# Design review: a nanobody against a sulfurtransferase

The surface this nanobody covers is formed by short helices and the loops beside them, with aromatic side chains lying among polar and positively charged ones. It belongs to a sulfurtransferase, or possibly one domain of it, from Candidatus Westeberhardia cardiocondylae.

Target sequence: MKSIKNVSVDSDGYLNNIFDWNKNIAIEIANCEGITLSEEHWKIINFFRSFYFHFNTLPSFRILVNKMLKEFENKKCNSCYLFYLFPGGPMKQAVKISGLPKQERCL

Starting nanobody: EVQLVESGGGLVQTGGSLRLSCTASGSLETFLRLGWYRQVPGTQYELVAGIPTREGTNYEDSVKGRFTISRDNAKNTLYLQMNSLKPEDTGMYYCAGEHRENLERSWGQGTQVTVSS

A model of the two together, with the target as the first chain:
């Protein structure tokens, strides 16, 4: 088993090298964001990572909400629940915890 | 659980070539991403080459143009073709993959690559 060494993050807390990511790093980033990762958080993280590596882009908020409808049996307020899981903003915090690049701003 | 086994390492002279293989005990499709890592003794692991897709292939700067990562899904095998080898390429090379279902990483046992002057 290979040991995980300290990895670098940028000034906003985003992982500098996305291939360094693992679940322990995700837990560390989440702790810095004030989040204890639950099973529901991990489903969203898995979705972000699977989407990114398949399509080479981040999912939109609309795509994320649609995924939640399928995963959480359509019994919860999906947008409100996303902010419950990620109080600092689901698109920002989920991307950061997933070890993916921050969304590019217009130049 | 899918096992990864590396092979193809060895001793080679500067300027030589080696092809590393990483055979999975099951489908490569179970991995979200796959890659080759290397470690010079006493240093950190570094990504050499990673592959989720053709457009997403990532190479460490010092190996660009010399190394090529590829996969053969029918053989459940990941390859690293290493050309124009230099002494600084010496190290233990590991195949690793992130599992799609649980995001855990699997590592092979490693294969030694030694490049002589």
């Amino acid at each position: 088993m290979k040991s995980i060494k300290n990895v670098s993050v940028d000034s906003d807390g985003y992982l500098n090298n996305i291939f360094d990511w693992n679940k322990n790093i995700a837990i560390e980033i989440a702790n810095c964001e004030g989040i204890t990762l639950s099973e529901e958080h991990w489903k969203i993280i898995n979705f972000f990572r699977s989407f990114y590596f398949h399509f080479n882009t981040l999912p939109s908020f609309r795509i994320l909400v649609n995924k939640m409808l399928k995963e959480f049996e359509n019994k919860k307020c999906n947008s409100c629940y996303l902010f419950y899981l990620f109080p600092g903003g689901p698109m920002k915090q989920a991307v950061k915890i997933s070890g993916l690049p921050k969304q590019e701003r217009c130049l | 659980e899918v096992q990864l086994v590396e092979s193809g390492g060895g001793l080679v002279q500067t300027g030589g070539s080696l092809r590393l293989s990483c055979t999975a005990s099951g489908s490569l499709e179970t991995f979200l991403r796959l890659g080759w890592y290397r470690q010079v003794p006493g240093t950190q692991y570094e990504l050499v080459a990673g592959i989720p897709t053709r457009e997403g292939t990532n190479y460490e700067d010092s190996v660009k143009g010399r190394f090529t990562i590829s996969r053969d899904n029918a053989k459940n095998t990941l390859y690293l073709q290493m050309n124009s080898l230099k002494p600084e390429d010496t190290g233990m090379y590991y195949c690793a993959g992130e599992h799609r279902e649980n995001l855990e990483r699997s590592w092979g046992q490693g294969t030694q690559v030694t490049v002589s002057s």

The interfaces described here come from computer models, and every effect on binding is predicted from them rather than measured. Numbering is sequential along each chain, not an antibody scheme, and substitutions always refer to the binder. The starting design is the initial running best.

## The aromatic patch and the CDR3 contacts

The first variant combines Pro52Met and Asn58Gly in CDR2, where the proline rests on target Phe53 and the asparagine on target Phe19. The modelled interaction gets weaker. Met52 reaches target Ile18 and Phe19 as well as Phe53, but Gly58 only grazes Phe19, and binder Glu104 stops packing against target Lys23. These losses may outweigh the methionine's wider reach.

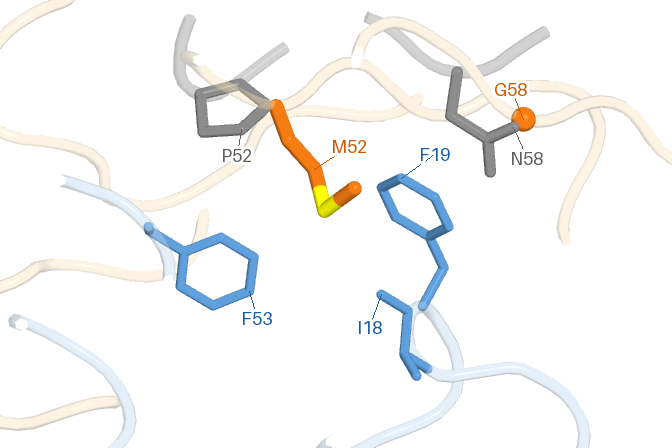
Pro52Met and Asn58Gly near target Ile18, Phe19 and Phe53, with old side chains gray, new ones orange and target residues blue. Only one of the repeated predictions is pictured each time, with dashes for its possible hydrogen bonds; the text goes by what most predictions agree on, which may be fewer bonds.

Glu98Asp, Asn102Gly and Leu103Pro alter CDR3. Glu98 lies against target Trp21 and forms a salt bridge with Arg49, Asn102 makes a backbone hydrogen bond to target Lys23, and Leu103 packs against target Trp21, Lys23, Trp42, Asn46 and Arg49. This is a far poorer predicted binder, with no reliable pose. A shorter acid, a lost leucine or an altered loop shape could each be responsible.

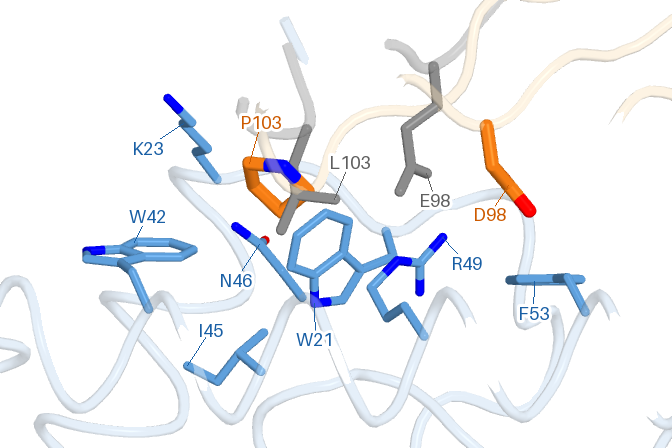
Leu103Pro and Glu98Asp with target Trp21, Lys23, Trp42, Asn46 and Arg49.

Another variant joins Arg33Asn, Gly50Ser and Glu98Asp. In CDR1, Arg33 hydrogen-bonds to the backbone of target Phe19 and Trp21, packs on Phe19 and Phe53, and sits near the like-charged Arg49. Binder Gly50 skims target Phe19, while Glu98 holds its salt bridge. The combination is predicted to destabilize the complex severely, leaving its placement uncertain. Shortening Glu98 is common to this variant and the previous one, which makes it a suspect.

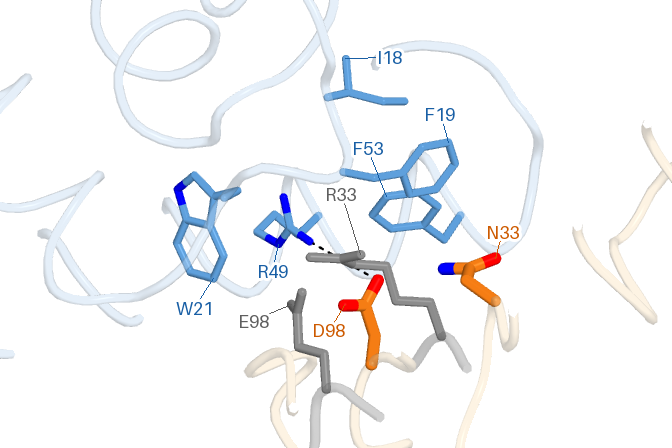
Arg33Asn and Glu98Asp beside target Phe19, Trp21, Arg49 and Phe53.

Leu32Met and Pro52Ile replace two residues that touch target Phe53, the leucine also lying against target Arg49 and Ser50. The variant is predicted to bind much more weakly, and the model cannot place it with confidence. Both new side chains are hydrophobic, so shape may matter here as well as polarity.

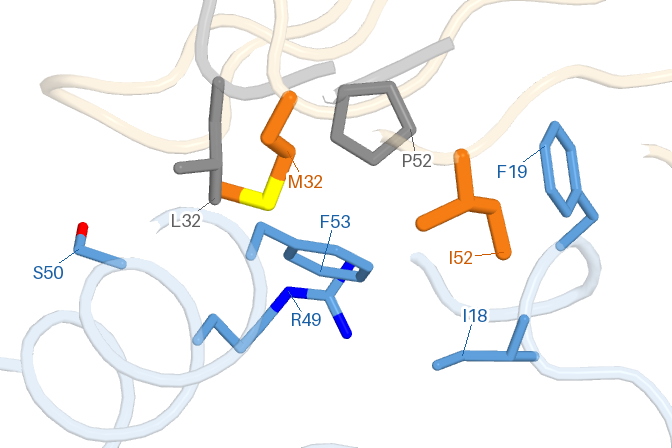
Leu32Met and Pro52Ile among target Phe19, Arg49, Ser50 and Phe53.

With Glu98Phe and Asn102Ile, hydrophobic residues replace the partners of target Arg49 and Lys23. The modelled interaction gets far weaker, again without a dependable pose. Phenylalanine cannot form the salt bridge, a plausible cause that this pair does not isolate.

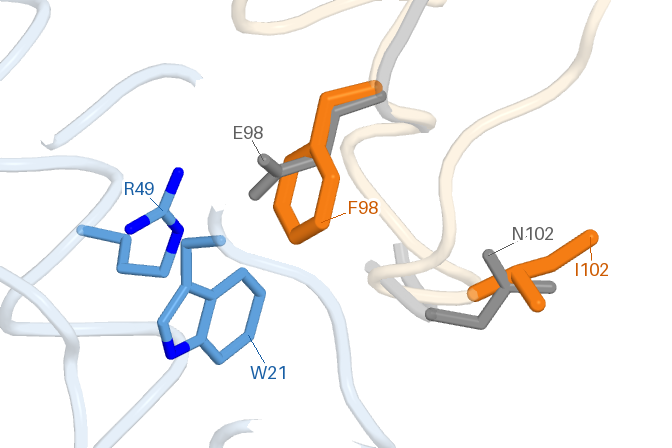
Glu98Phe and Asn102Ile laid onto the earlier design's pose, with target Trp21 and Arg49.

## Around target Phe19, Trp21 and Arg49

Arg33Asn is now paired with Thr53Leu. The arginine bonds to the target backbone at Phe19 and Trp21, whereas the threonine only brushes target Phe53 and His54. The result is a better predicted binder and becomes the running best. Asn33 keeps the packing on Phe19 and Phe53, and Leu53 remains peripheral. Binder Arg54 now packs on target His54, and binder Glu98 on target Arg49. Removing a positive charge near Arg49 may help, although binder Arg105 moves close to it and takes over the backbone bonds.

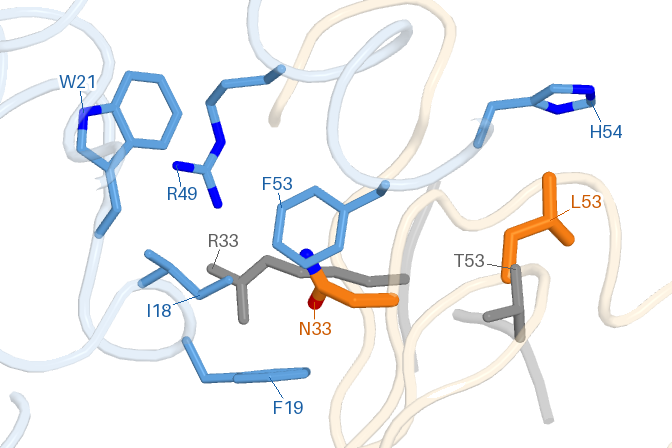
Arg33Asn and Thr53Leu near target Phe19, Trp21, Arg49, Phe53 and His54.

Arg105Gln, alone, replaces that CDR3 arginine, with its bonds to the target's Phe19 and Trp21 backbone and its charge near Arg49. The modelled interaction weakens. Gln105 hardly reaches target Trp21 and Asn22, and binder Tyr45 loses its packing on target Lys2. In this setting, the hydrogen bonds seem worth more than relief from repulsion.

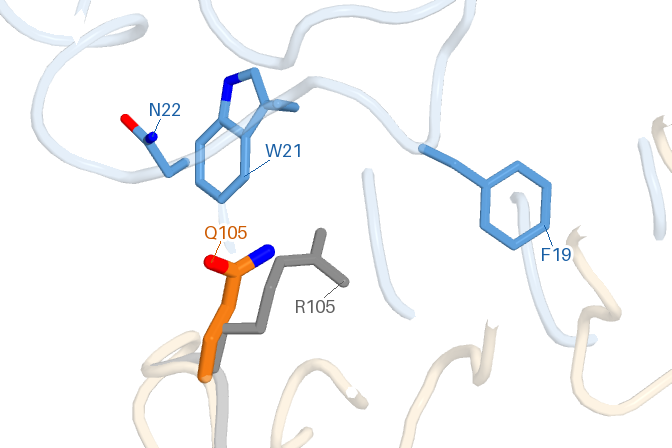
Arg105Gln with target Phe19, Trp21 and Asn22.

Leu32Ala, Arg54His and Leu103Arg come together. Leu32 packs on target Arg49, Ser50 and Phe53, Arg54 on target His54, and Leu103 on target Trp21, Lys23, Ile45 and Asn46. Predicted binding is much weaker, and no convincing pose emerges. Losing both leucines probably costs packing, and the new arginine would bring positive charge near target Lys23.

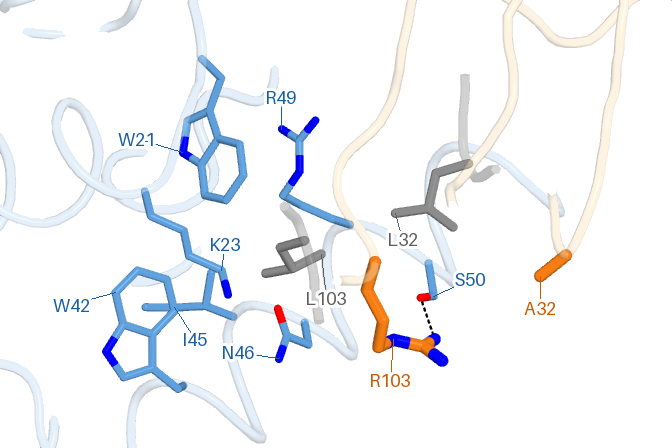
Leu103Arg and Leu32Ala with target Trp21, Lys23, Ile45, Asn46, Arg49 and Ser50.

Asn102Thr changes a residue that now makes only glancing contact with target Lys23 and Asn46. Predicted binding is essentially unchanged, and the running best stays. Thr102 just brushes Lys23, suggesting that this side chain contributes little.

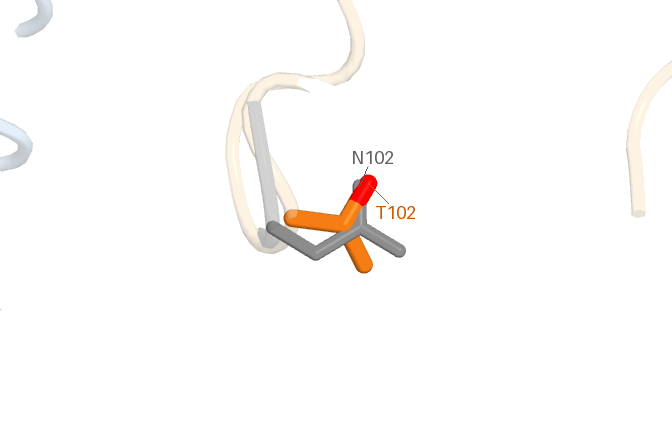
Asn102Thr, with no target residue close enough to be drawn.

Leu32Phe puts a ring where leucine meets target Arg49, Ser50 and Phe53. This single substitution is predicted to destabilize the complex greatly, and no trustworthy pose remains. Since methionine and alanine also appear here only in much poorer variants, the site probably suits leucine's particular size and shape.

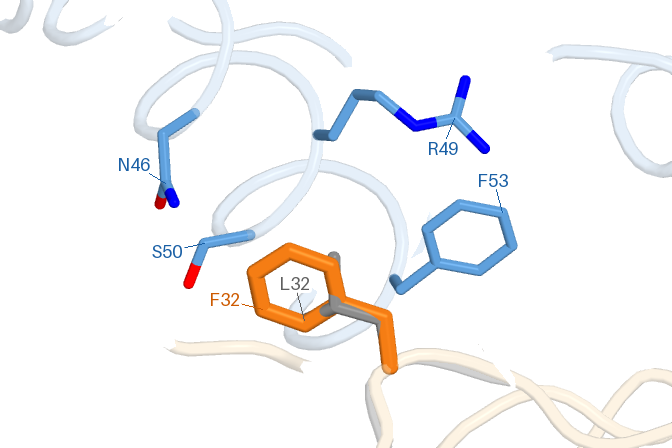
Leu32Phe beside target Asn46, Arg49, Ser50 and Phe53.

## Along the helix from target Trp42 to His54

The next variant carries Asn58Gly, Arg100Glu and Glu104Asp. Asn58 packs on target Phe19, Arg100 makes a backbone hydrogen bond to target Asn46, and Glu104 both packs against target Lys23 and forms a salt bridge with it. The design is predicted to bind more tightly, and all three substitutions carry forward. Glu100 keeps the backbone bond and adds hydrogen bonds and packing with target Ser50 and His54. Asp104 retains the salt bridge, while Gly58 has little contact with Phe19. Reversing the charge at position 100 may suit a helix bearing Arg49, but its share of the gain is not isolated.

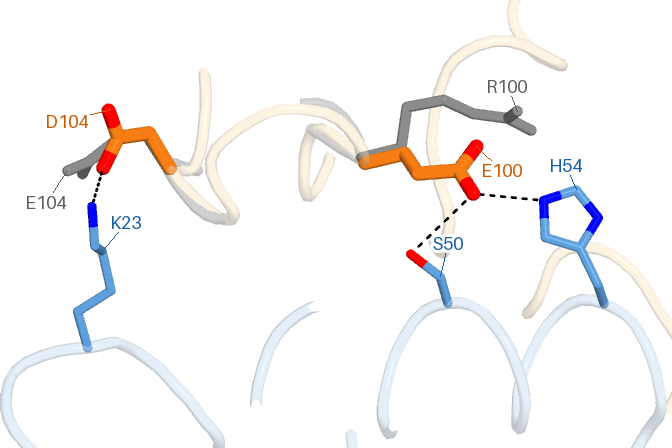
Arg100Glu and Glu104Asp with target Lys23, Ser50 and His54.

Pro52Met and Arg105Gln return as a pair. Pro52 now touches target Phe19 and Phe53, and Arg105, still near target Arg49, bonds to the backbone of Trp21 but no longer Phe19. The modelled interaction gets stronger, giving a new running best. Met52 extends to target Ile18 and Gln105 sits at the fringe. Binder Leu53 gains packing on target Phe53, and binder Arg54 a hydrogen bond to target His54. Both substitutions appeared earlier in weaker variants, so context matters: the arginine may now have less to lose, and the methionine may fit its changed surroundings better.

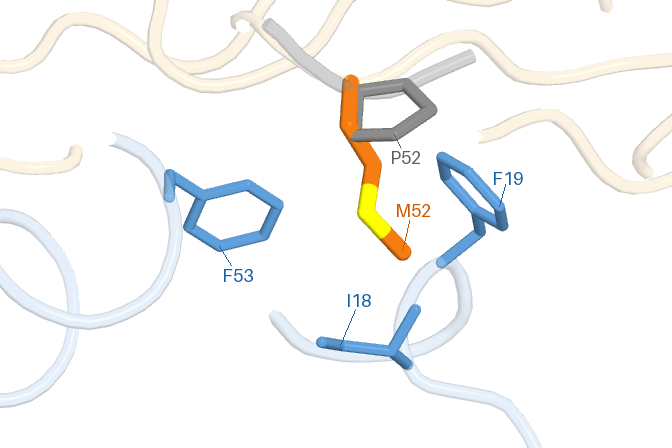
Pro52Met against target Ile18, Phe19 and Phe53.

Leu103Ile moves the branch point of a side chain that touches target Trp21, Lys23, Trp42, Ile45, Asn46 and Arg49. It yields a far poorer predicted binder. Isoleucine loses Ile45 and Arg49, and hydrogen bonds disappear from binder Glu100 to target Asn46 and Ser50 and from binder Arg54 to target His54. Branching nearer the backbone probably changes how the loop sits along the helix.

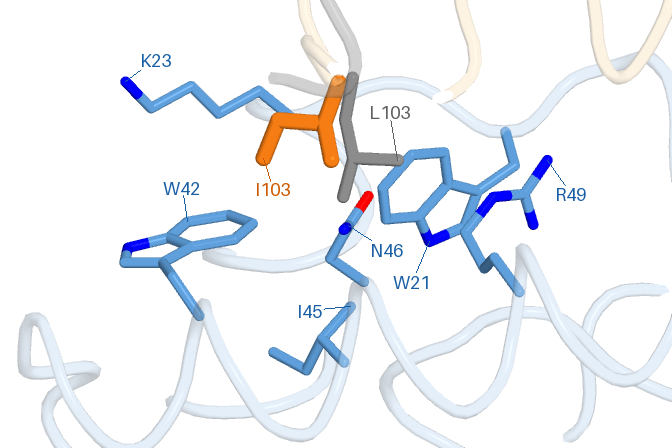
Leu103Ile among target Trp21, Lys23, Trp42, Ile45, Asn46 and Arg49.

Gly50Ser, Leu53Phe and Asp104Glu each enlarge a residue. Gly50 skims target Phe19, Leu53 packs on target Phe53 and His54, and Asp104 pairs with target Lys23. The modelled interaction gets much weaker, and the pose is no longer credible. Earlier designs accommodate Glu104, so crowding at binder position 50 or 53 seems the likelier cause.

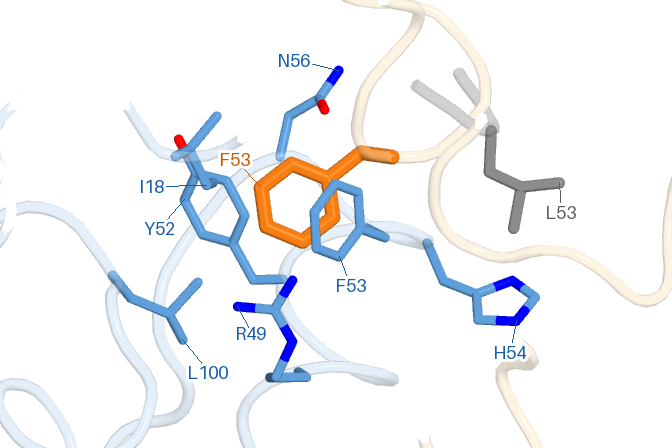
Leu53Phe laid onto the earlier design's pose, near target Tyr52, Phe53, His54 and Asn56.

Met52Thr, Glu100Met and Asn102Thr follow. Met52 covers target Ile18, Phe19 and Phe53, Glu100 bonds to target Asn46, Ser50 and His54, and Asn102 has a backbone bond to target Lys23. The variant is predicted to bind about as tightly and is not carried forward. Thr52 gives up Ile18, and Met100 trades the Ser50 and His54 bonds for packing on His54, while both backbone bonds survive. The lost contacts are apparently dispensable or compensated.

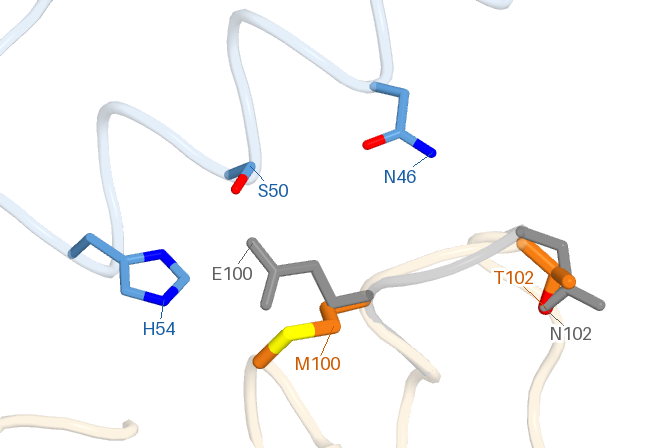
Glu100Met and Asn102Thr with target Asn46, Ser50 and His54.

Glu101Ser shortens a residue that makes a backbone hydrogen bond to target Asn46. It is predicted to stabilize the complex and is kept. Ser101 scarcely touches Asn46, and framework Gln44 gains packing on target Ile4. These contacts do not clearly explain the improvement.

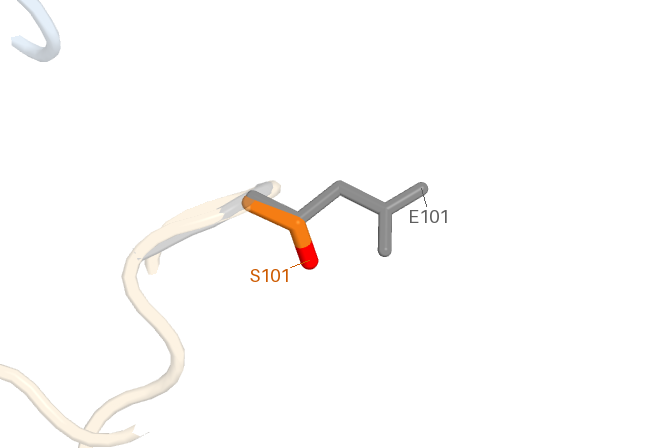
Glu101Ser, with no target residue near enough to be drawn.

## The whole interface

The best design overall carries Arg33Asn, Pro52Met, Thr53Leu, Asn58Gly, Arg100Glu, Glu101Ser, Glu104Asp and Arg105Gln. It is a far better predicted binder than the start, and its interface is modelled with confidence.

Final nanobody: EVQLVESGGGLVQTGGSLRLSCTASGSLETFLNLGWYRQVPGTQYELVAGIMLREGTGYEDSVKGRFTISRDNAKNTLYLQMNSLKPEDTGMYYCAGEHESNLDQSWGQGTQVTVSS

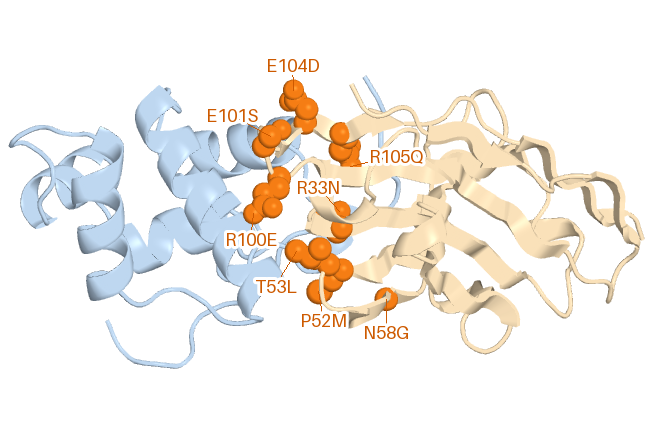
The final complex, with the target pale blue, the binder pale orange and side chains that differ from the start as orange spheres.

The predictions most clearly favor two binder leucines: Leu32 against target Arg49, Ser50 and Phe53, and Leu103 between target Trp21, Lys23 and the helix bearing Ile45. They also favor acids facing the target's positive charges, with Glu98 at Arg49 and Asp104 at Lys23, though neither is tested alone.

Binder Asn33, Leu47, Met52 and Leu53 cover the target's aromatic patch at Phe19 and Phe53, while Glu100 and Arg54 hydrogen-bond to target His54. Framework Tyr37, Gln44, Tyr45 and Trp107 hold the target's N-terminal segment, partly through backbone hydrogen bonds. There appears to be latitude at binder positions 52, 100 and 102, and serine is preferred to glutamate at 101.

The substitutions to avoid on predicted grounds are phenylalanine at 32 and isoleucine at 103, and, less certainly, replacing Glu98 or enlarging Gly50 or Leu53. The favored design has no arginine at 33 or 105, near target Arg49, but removing one can cost backbone hydrogen bonds, so its effect depends on the rest of the interface.